Mutating an antibody Fv against a bacterial PCRF domain-containing protein

The target is a bacterial PCRF domain-containing protein: MAAPATVARRIDASLRDLEAEVSFLPQLAAYWPEESETAQVSYMLEWDELMDRLRGLERDYRSGQMTSEQAERYRALLRKLEEALPIIERLGLTRPPVTLQP

The starting Fv, numbered sequentially along each chain: VH: EVQLVESGGGLVQPGGSLRLSCAASGYTFRRLFIHWVRQAPGKGLEWVGMIVAKYDIIRFNPNFKDRFTISADTSKNTAYLQMNSLRAEDTAVYYCATRSYGNGGLAYWGQGTLVTVSS VL: DIQMTQSPSSLSASVGDRVTITCKSSQSTYVLKRRRHALAWYQQKPGKAPKLLIYWTDKLQSGVPSRFSGSGSGTDFTLTISSLQPEDFATYYCQQFDDFPWTFGQGTKVEIK

Backbone model:
Amino acid sequence: MAAPATVARRIDASLRDLEAEVSFLPQLAAYWPEESETAQVSYMLEWDELMDRLRGLERDYRSGQMTSEQAERYRALLRKLEEALPIIERLGLTRPPVTLQP
Amino acid sequence: EVQLVESGGGLVQPGGSLRLSCAASGYTFRRLFIHWVRQAPGKGLEWVGMIVAKYDIIRFNPNFKDRFTISADTSKNTAYLQMNSLRAEDTAVYYCATRSYGNGGLAYWGQGTLVTVSS
Amino acid sequence: DIQMTQSPSSLSASVGDRVTITCKSSQSTYVLKRRRHALAWYQQKPGKAPKLLIYWTDKLQSGVPSRFSGSGSGTDFTLTISSLQPEDFATYYCQQFDDFPWTFGQGTKVEIK
């Protein structure tokens, strides 16, 4: 059985990374037409990795692995992802593979 | 740990064809940015092209696009470089290489496979 | 296409010397998401595949000695070896990975005097 501190650090890291990337999406959208194709494809692959981690967060949420504070951050993240869907779709990024409803 | 192994090099006559293979292990193949880079004897490095199998995105150095094709078989974790209408100046060691996700540079290289185009 | 021009084409130096190699790109390689230029440096010894030393202009690849460093701004980039060692005898290449086709500099051969 993994130590609770190890699981908590993994959840915190994933929340932190996803929160930062979702907050950056409006700036990314503004520069996207000017980014090189290499940069665009690289970001698409990085985004795919983030979506894998998001699926992991959903499992952590459903299984009760999150603290109350982490669960609240996760729900806020889902709201931000839903608000960002028009940008995600316009850039051709993978749609979040989780339930987004609050 | 990522390992890349090239194979399929050898001696071929001008105008001939050859298919090189790049077998990958220790990595999620379909998300690999697989690149082909060549080096003629005593010369510098030249980028040939690349493939990202997940998105079927293929790009070539313009010098090669009409003669070379790149493909991948995700079930075998292998990328291919098909070379047609070979010329003496195509004689080189051919490397496959990939970038670490997030690193930006080509962090993992195979050992190279020699292609010699000669009568 | 982005051309990469290295200088010098070769140099001779003694063990312990500080060595600098420069690289110039024909246009910007800046990537906004990274806030860095998409510029890498490689070391290649005879008969071996290239080895990544530096990526994103100034980031040291894992396992590379700290005597190697990279810097640059605009279109001008530098690889520095602070104290040359016998094992640093090699050819060095810069490379841009911003725009297709990816391009390498022509190389700089470092010879031990």

All structures and binding effects here come from computer modelling rather than measurement.

1. Do heavy R59G and light D98E rate as positive, negative or null for predicted affinity? Negative, most likely. Glycine in CDR-H2 cannot make Arg59's salt bridge to target Glu37. In CDR-L3, the longer Glu98 keeps a backbone hydrogen bond to target Ser36 but loses Asp98's other bonds to Ser36 and Thr38. Either loss could be responsible, and the start remains the working design.

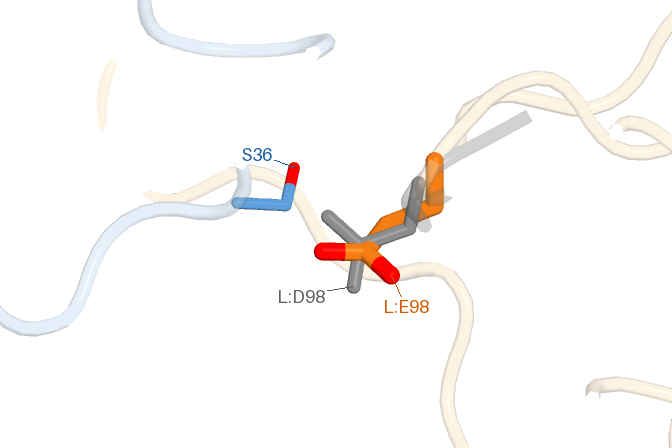
Light D98E beside target Ser36, with the old side chain gray, the new one orange and target residues blue. These views use one predicted model apiece and draw its polar contacts as dashes; some don't hold up in repeat predictions, and the text doesn't count them.

2. Compared with the working design, do heavy R59K and R99E improve binding? No, predicted binding declines. Lys59 preserves the salt bridge to target Glu37, while Glu99 in CDR-H3 loses Arg99's hydrogen bond to target Ser42. Bringing a negative charge toward this acidic surface is a plausible cause.

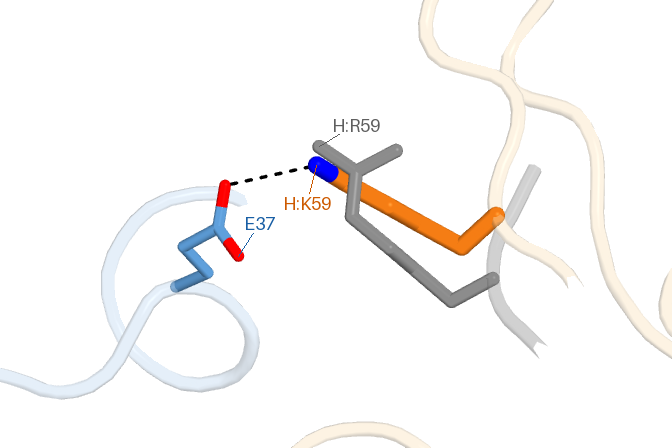
Heavy R59K beside target Glu37.

3. Would you keep the variant with light R34L, F97R and D99S? Drop it; predicted binding suffers badly. Leucine cannot replace the salt bridge from Arg34 in CDR-L1 to target Glu46, whereas Phe97 and Asp99 only graze the target. That casts suspicion on R34L, but no reliable complex emerges to show the new contacts.

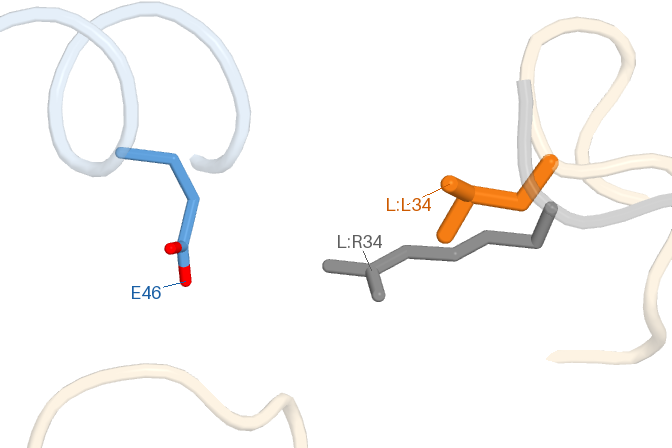
Light R34L beside target Glu46.

4. With heavy R31Q, heavy G102Q and light R34L, is the binder stronger or weaker? Much weaker, by prediction, with no dependable placement on the target. Heavy Arg31 in CDR-H1 pairs with target Glu49 and Asp52, and light Arg34 with Glu46, so neutralizing both probably costs considerable attraction. Glutamine also adds bulk where heavy Gly102 skims Glu46.

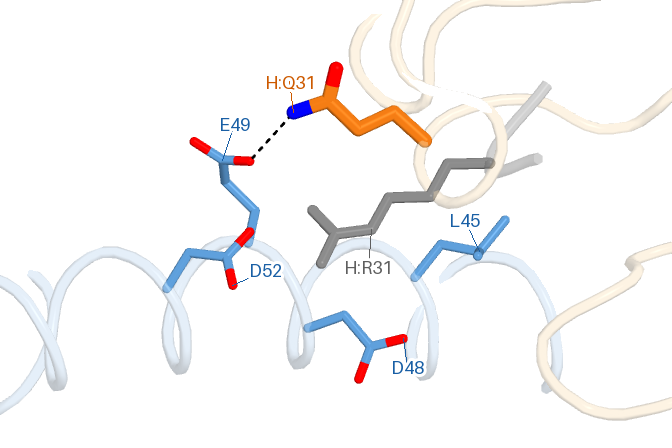
Heavy R31Q with target Leu45, Asp48, Glu49 and Asp52.

5. How do heavy Y55A and G102R rate for affinity? Strongly negative, most likely. Tyr55 in CDR-H2 rests on target Met44 and Leu45 and hydrogen-bonds to Asp48, and alanine has neither its ring nor its hydroxyl. Arginine might also crowd the space around Gly102. The modelled complex is too uncertain to separate these explanations.

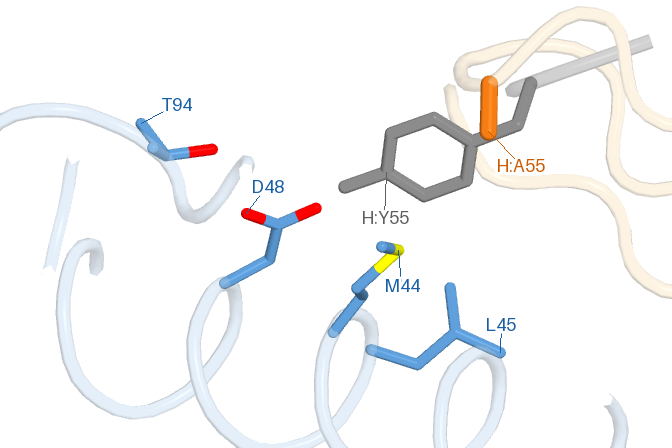
Heavy Y55A with target Met44, Leu45, Asp48 and Thr94.

6. Does the version with heavy I57N, light K33R and light F97W bind better than the working design? No, predicted binding falls sharply, and no trustworthy arrangement appears. Polar asparagine replaces heavy Ile57's hydrophobic contact with target Val41. Light Lys33 pairs with target Glu21 and lies against Phe24 and Tyr43; arginine retains its charge but changes its shape. Tryptophan enlarges light position 97, near target Thr38. Any of these could contribute.

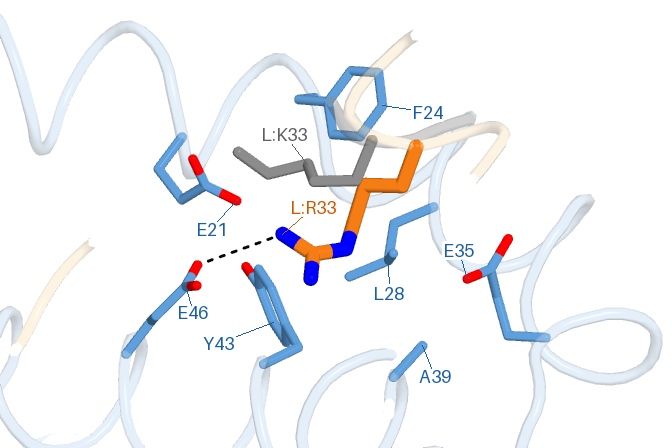
Light K33R with target residues including Glu21, Phe24 and Tyr43.

7. Is the variant with heavy F33Y, heavy R99M and light R34K worth keeping? It could go either way; predicted binding hardly shifts, so the working design stays. Heavy Tyr33 holds target Leu45 but loses Val41 and Ser42, and heavy Met99 gives up the hydrogen bond to Ser42. That bond looks dispensable, suggesting its loss alone does not explain variant 2. Light Lys34 maintains the salt bridge to target Glu46.

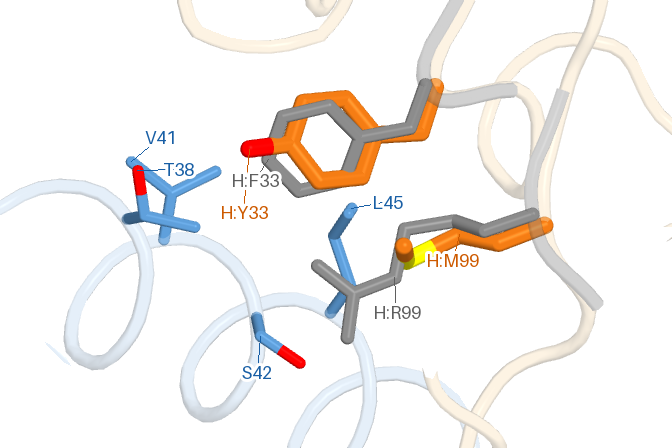
Heavy F33Y and R99M with target Thr38, Val41, Ser42 and Leu45.

8. If light K33Y and W102F are made, is the result stronger or weaker? Neither; it is predicted to be comparable, and is not adopted. Tyr33 trades the salt bridge to target Glu21 for broader packing on Phe24, Ala39, Tyr43 and Glu46, with hydrogen bonds to Glu35 and Glu46. Phe102 still touches target Thr38 but lacks tryptophan's hydrogen-bonding ring nitrogen. Gains and losses may cancel.

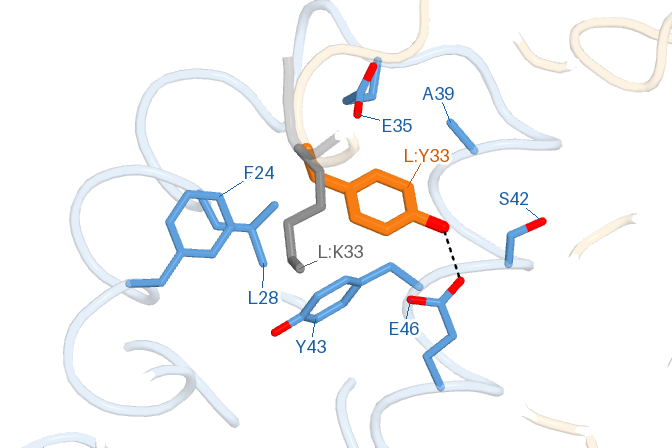
Light K33Y with target residues including Phe24, Ala39, Tyr43 and Glu46.

9. Are light D98N and D99Y positive, negative or null for affinity? Positive, most likely, and this variant becomes the working design. Asn98 keeps the hydrogen bonds to target Ser36 and Thr38, while Tyr99 settles against Ser36, which aspartate only brushed. Both mutations remove negative charge near target Glu35 and Glu37, so reduced repulsion may add to the better packing.

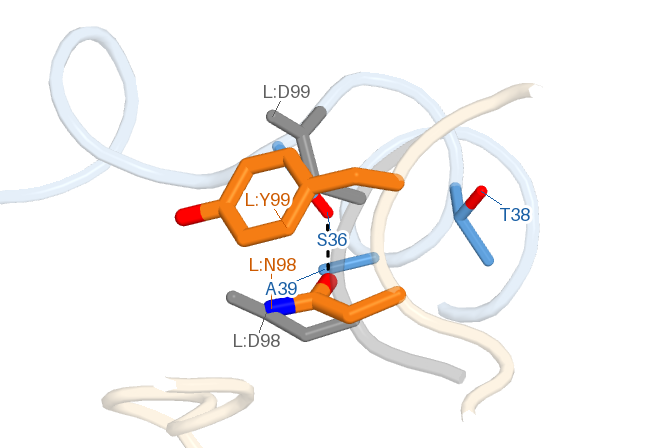
Light D98N and D99Y with target Ser36, Thr38 and Ala39.

10. Against this working design, do heavy Y27E, heavy F33L and light N98D improve binding? No, predicted binding declines. Heavy Tyr27 packs against and hydrogen-bonds to target Glu49, contacts that the like-charged glutamate loses. Heavy Leu33 keeps target Leu45 but no longer reaches Val41. Light Asp98 makes the same hydrogen bonds as asparagine, so any cost there probably comes from charge.

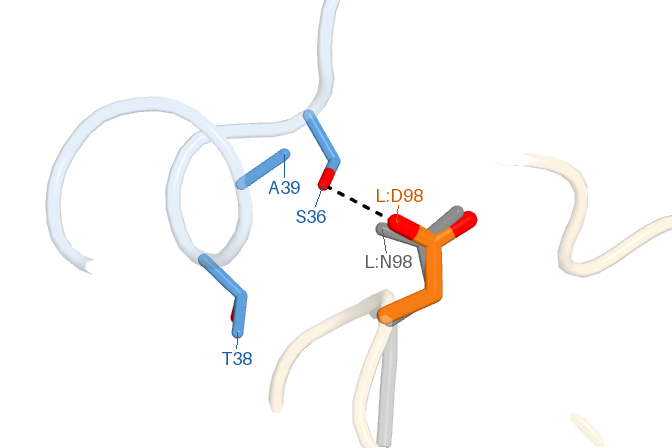
Light N98D with target Ser36, Thr38 and Ala39.

11. Would you keep or drop heavy G105A with light K33Y and F100Y? Keep them; predicted binding improves, and all three join the working design. Light Tyr33 gives up the bridge to target Glu21 but nestles among Phe24, Leu28, Glu35, Ala39 and Tyr43, adding hydrogen bonds to the backbone of Ala39 and Tyr43. Light Tyr100 covers target Glu37 and Thr38 as phenylalanine did, and heavy Ala105 makes no lasting contact. Tyr33 changes most visibly, but it brings no net gain in variant 8, so its companions may matter.

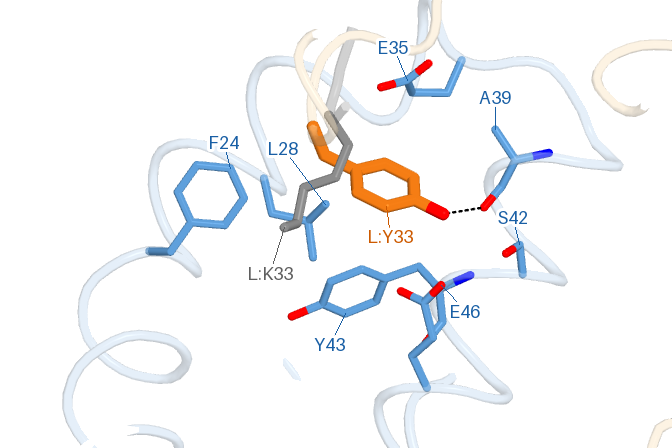
Light K33Y with target residues including Phe24, Leu28, Glu35, Ala39 and Tyr43.

12. Do heavy Y101K and G102N make a stronger or weaker binder? Neither; predicted binding is comparable, and the working design stands. Lys101 in CDR-H3 lies against target Glu49 as tyrosine did, without forming a salt bridge. Asn102 loses glycine's faint contact with target Glu46 and Glu49. An aromatic ring seems optional at heavy 101.

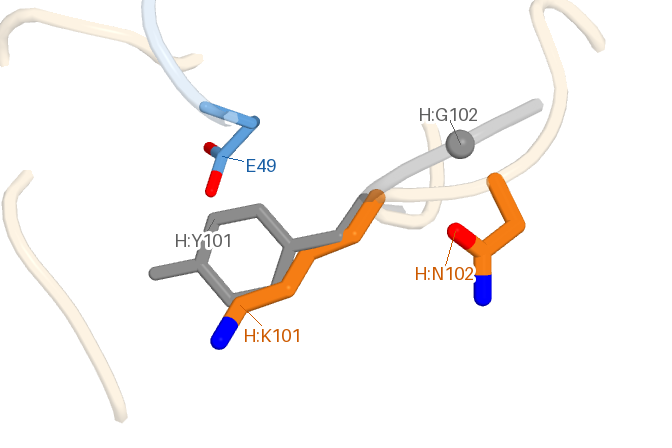
Heavy Y101K and G102N beside target Glu49.

13. How would you rate heavy Y55S with light Y33E and R34L? Strongly negative for predicted affinity, with no credible complex. Serine removes the ring on target Met44 and is probably too short for tyrosine's bonds to Asp48 and Thr94. Glutamate puts charge at the largely hydrophobic site around target Phe24 and Leu28, and leucine forfeits the bridge to Glu46. The blame cannot be divided.

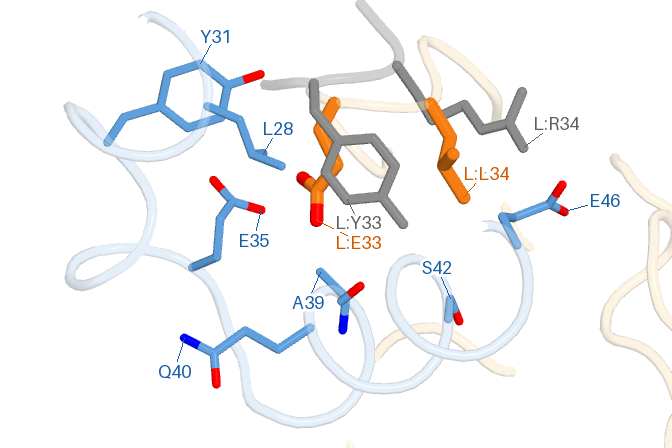
Light Y33E and R34L with target residues including Leu28, Glu35, Ala39 and Glu46.

14. Do light Y33L and Y99R bind better than the working design? No, predicted binding declines. Leu33 still meets target Phe24 and Leu28, but shifts toward Tyr31 and Trp32, losing the packing and hydrogen bonds at Ala39 and Tyr43. Arg99 keeps the contact with target Ser36. Hydrophobicity alone may not suffice at light 33, though Y99R could share the cost.

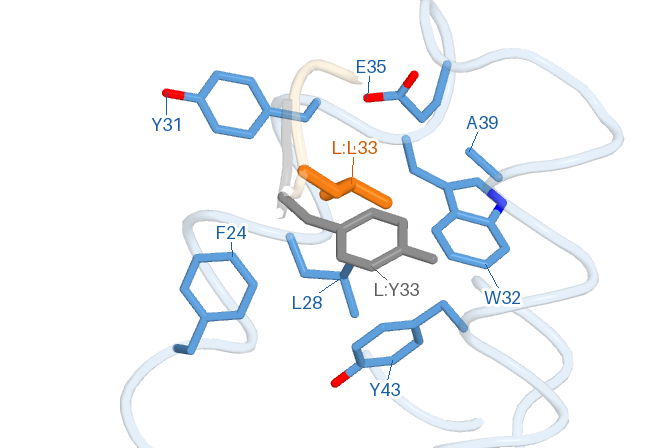
Light Y33L with target residues including Phe24, Leu28, Tyr31, Trp32 and Tyr43.

15. Should the variant with heavy F33P, light F97Y and light W102F be kept? There is little in it; predicted binding holds steady, and the working design is unchanged. Heavy Pro33 retains the contact with target Leu45. Light Phe102 packs against target Thr38 as tryptophan does, and light Tyr97, like phenylalanine, only grazes it. These positions appear tolerant of such swaps.

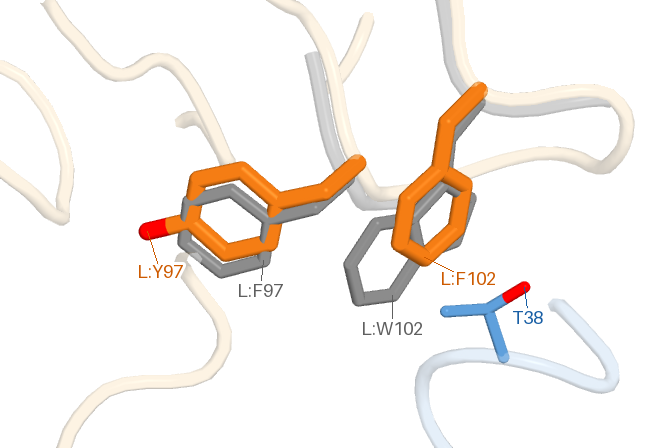
Light W102F and F97Y beside target Thr38.

16. With heavy F33P and light R34K, is the binder stronger or weaker? Neither; the prediction is about level, so the working design remains. Proline again covers target Leu45, and lysine again bridges to target Glu46. Since every variant with R34L fares far worse, positive charge looks like the requirement at light 34, although that mutation never appears alone.

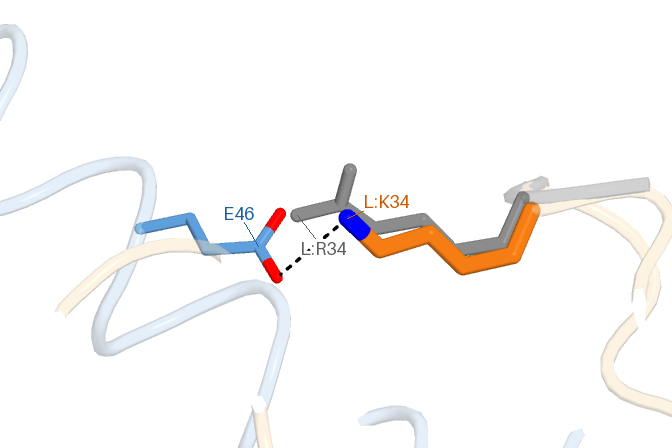
Light R34K beside target Glu46.

17. Are heavy Y101K and light Y33M positive, negative or null for affinity? Negative, most likely. Light Met33 keeps much of tyrosine's packing but loses target Phe24 and the hydrogen bonds to the backbone of Ala39 and Tyr43. Heavy Lys101 still touches target Glu49, now near the like-charged Arg53. Because Y101K is tolerated in variant 12, Y33M is the likelier cause.

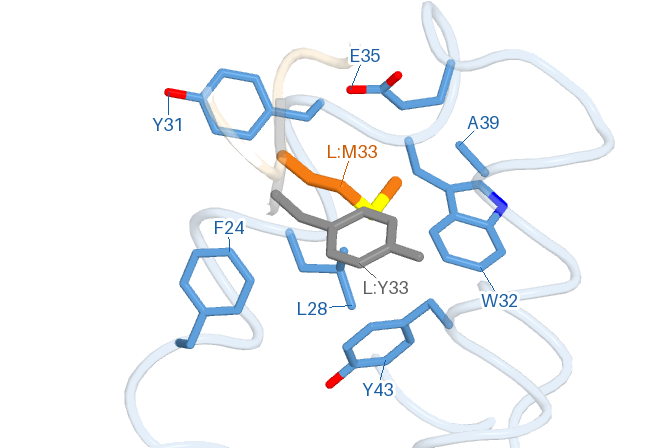
Light Y33M with target residues including Phe24, Leu28, Ala39 and Tyr43.

The best design overall is variant 11, carrying heavy G105A and light K33Y, D98N, D99Y and F100Y. It is predicted to bind far better than the start, with moderate confidence in the modelled interface.

Its sequence is: VH: EVQLVESGGGLVQPGGSLRLSCAASGYTFRRLFIHWVRQAPGKGLEWVGMIVAKYDIIRFNPNFKDRFTISADTSKNTAYLQMNSLRAEDTAVYYCATRSYGNGALAYWGQGTLVTVSS VL: DIQMTQSPSSLSASVGDRVTITCKSSQSTYVLYRRRHALAWYQQKPGKAPKLLIYWTDKLQSGVPSRFSGSGSGTDFTLTISSLQPEDFATYYCQQFNYYPWTFGQGTKVEIK

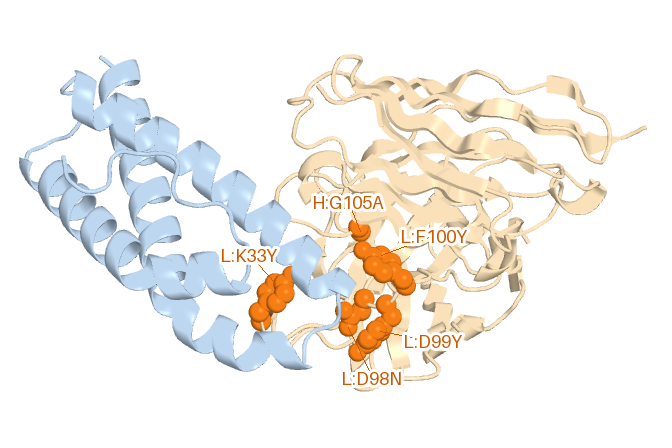
The whole final complex, with the target pale blue, the binder pale orange and side chains that differ from the start as orange spheres.

What does this target want from a binder? The predictions favor positive charges facing its acidic helical surface, together with well-placed tyrosines, though every variant combines mutations and single roles remain inferred. Light 34 suits arginine or lysine opposite target Glu46. Heavy Arg31, Lys54 and Arg59 pair with target Asp52, Asp48 and Glu37, respectively.

Tyrosine is favored at light 33, where it packs among target Phe24, Leu28, Ala39 and Tyr43 and bonds to the backbone, and at heavy 55, against target Met44, Asp48 and Thr94. Heavy Ile57 supplies a hydrophobic partner for target Val41. Along target Ser36 to Thr38, the preferred combination is neutral, hydrogen-bonding light Asn98 followed by Tyr99 and Tyr100. Heavy 33 and 101 and light 102 allow more variety.

The predictions argue against neutralizing light 34, shrinking heavy Tyr55, replacing light Tyr33 with an aliphatic or acidic residue, and introducing negative charge at heavy 27, heavy 99 or light 98.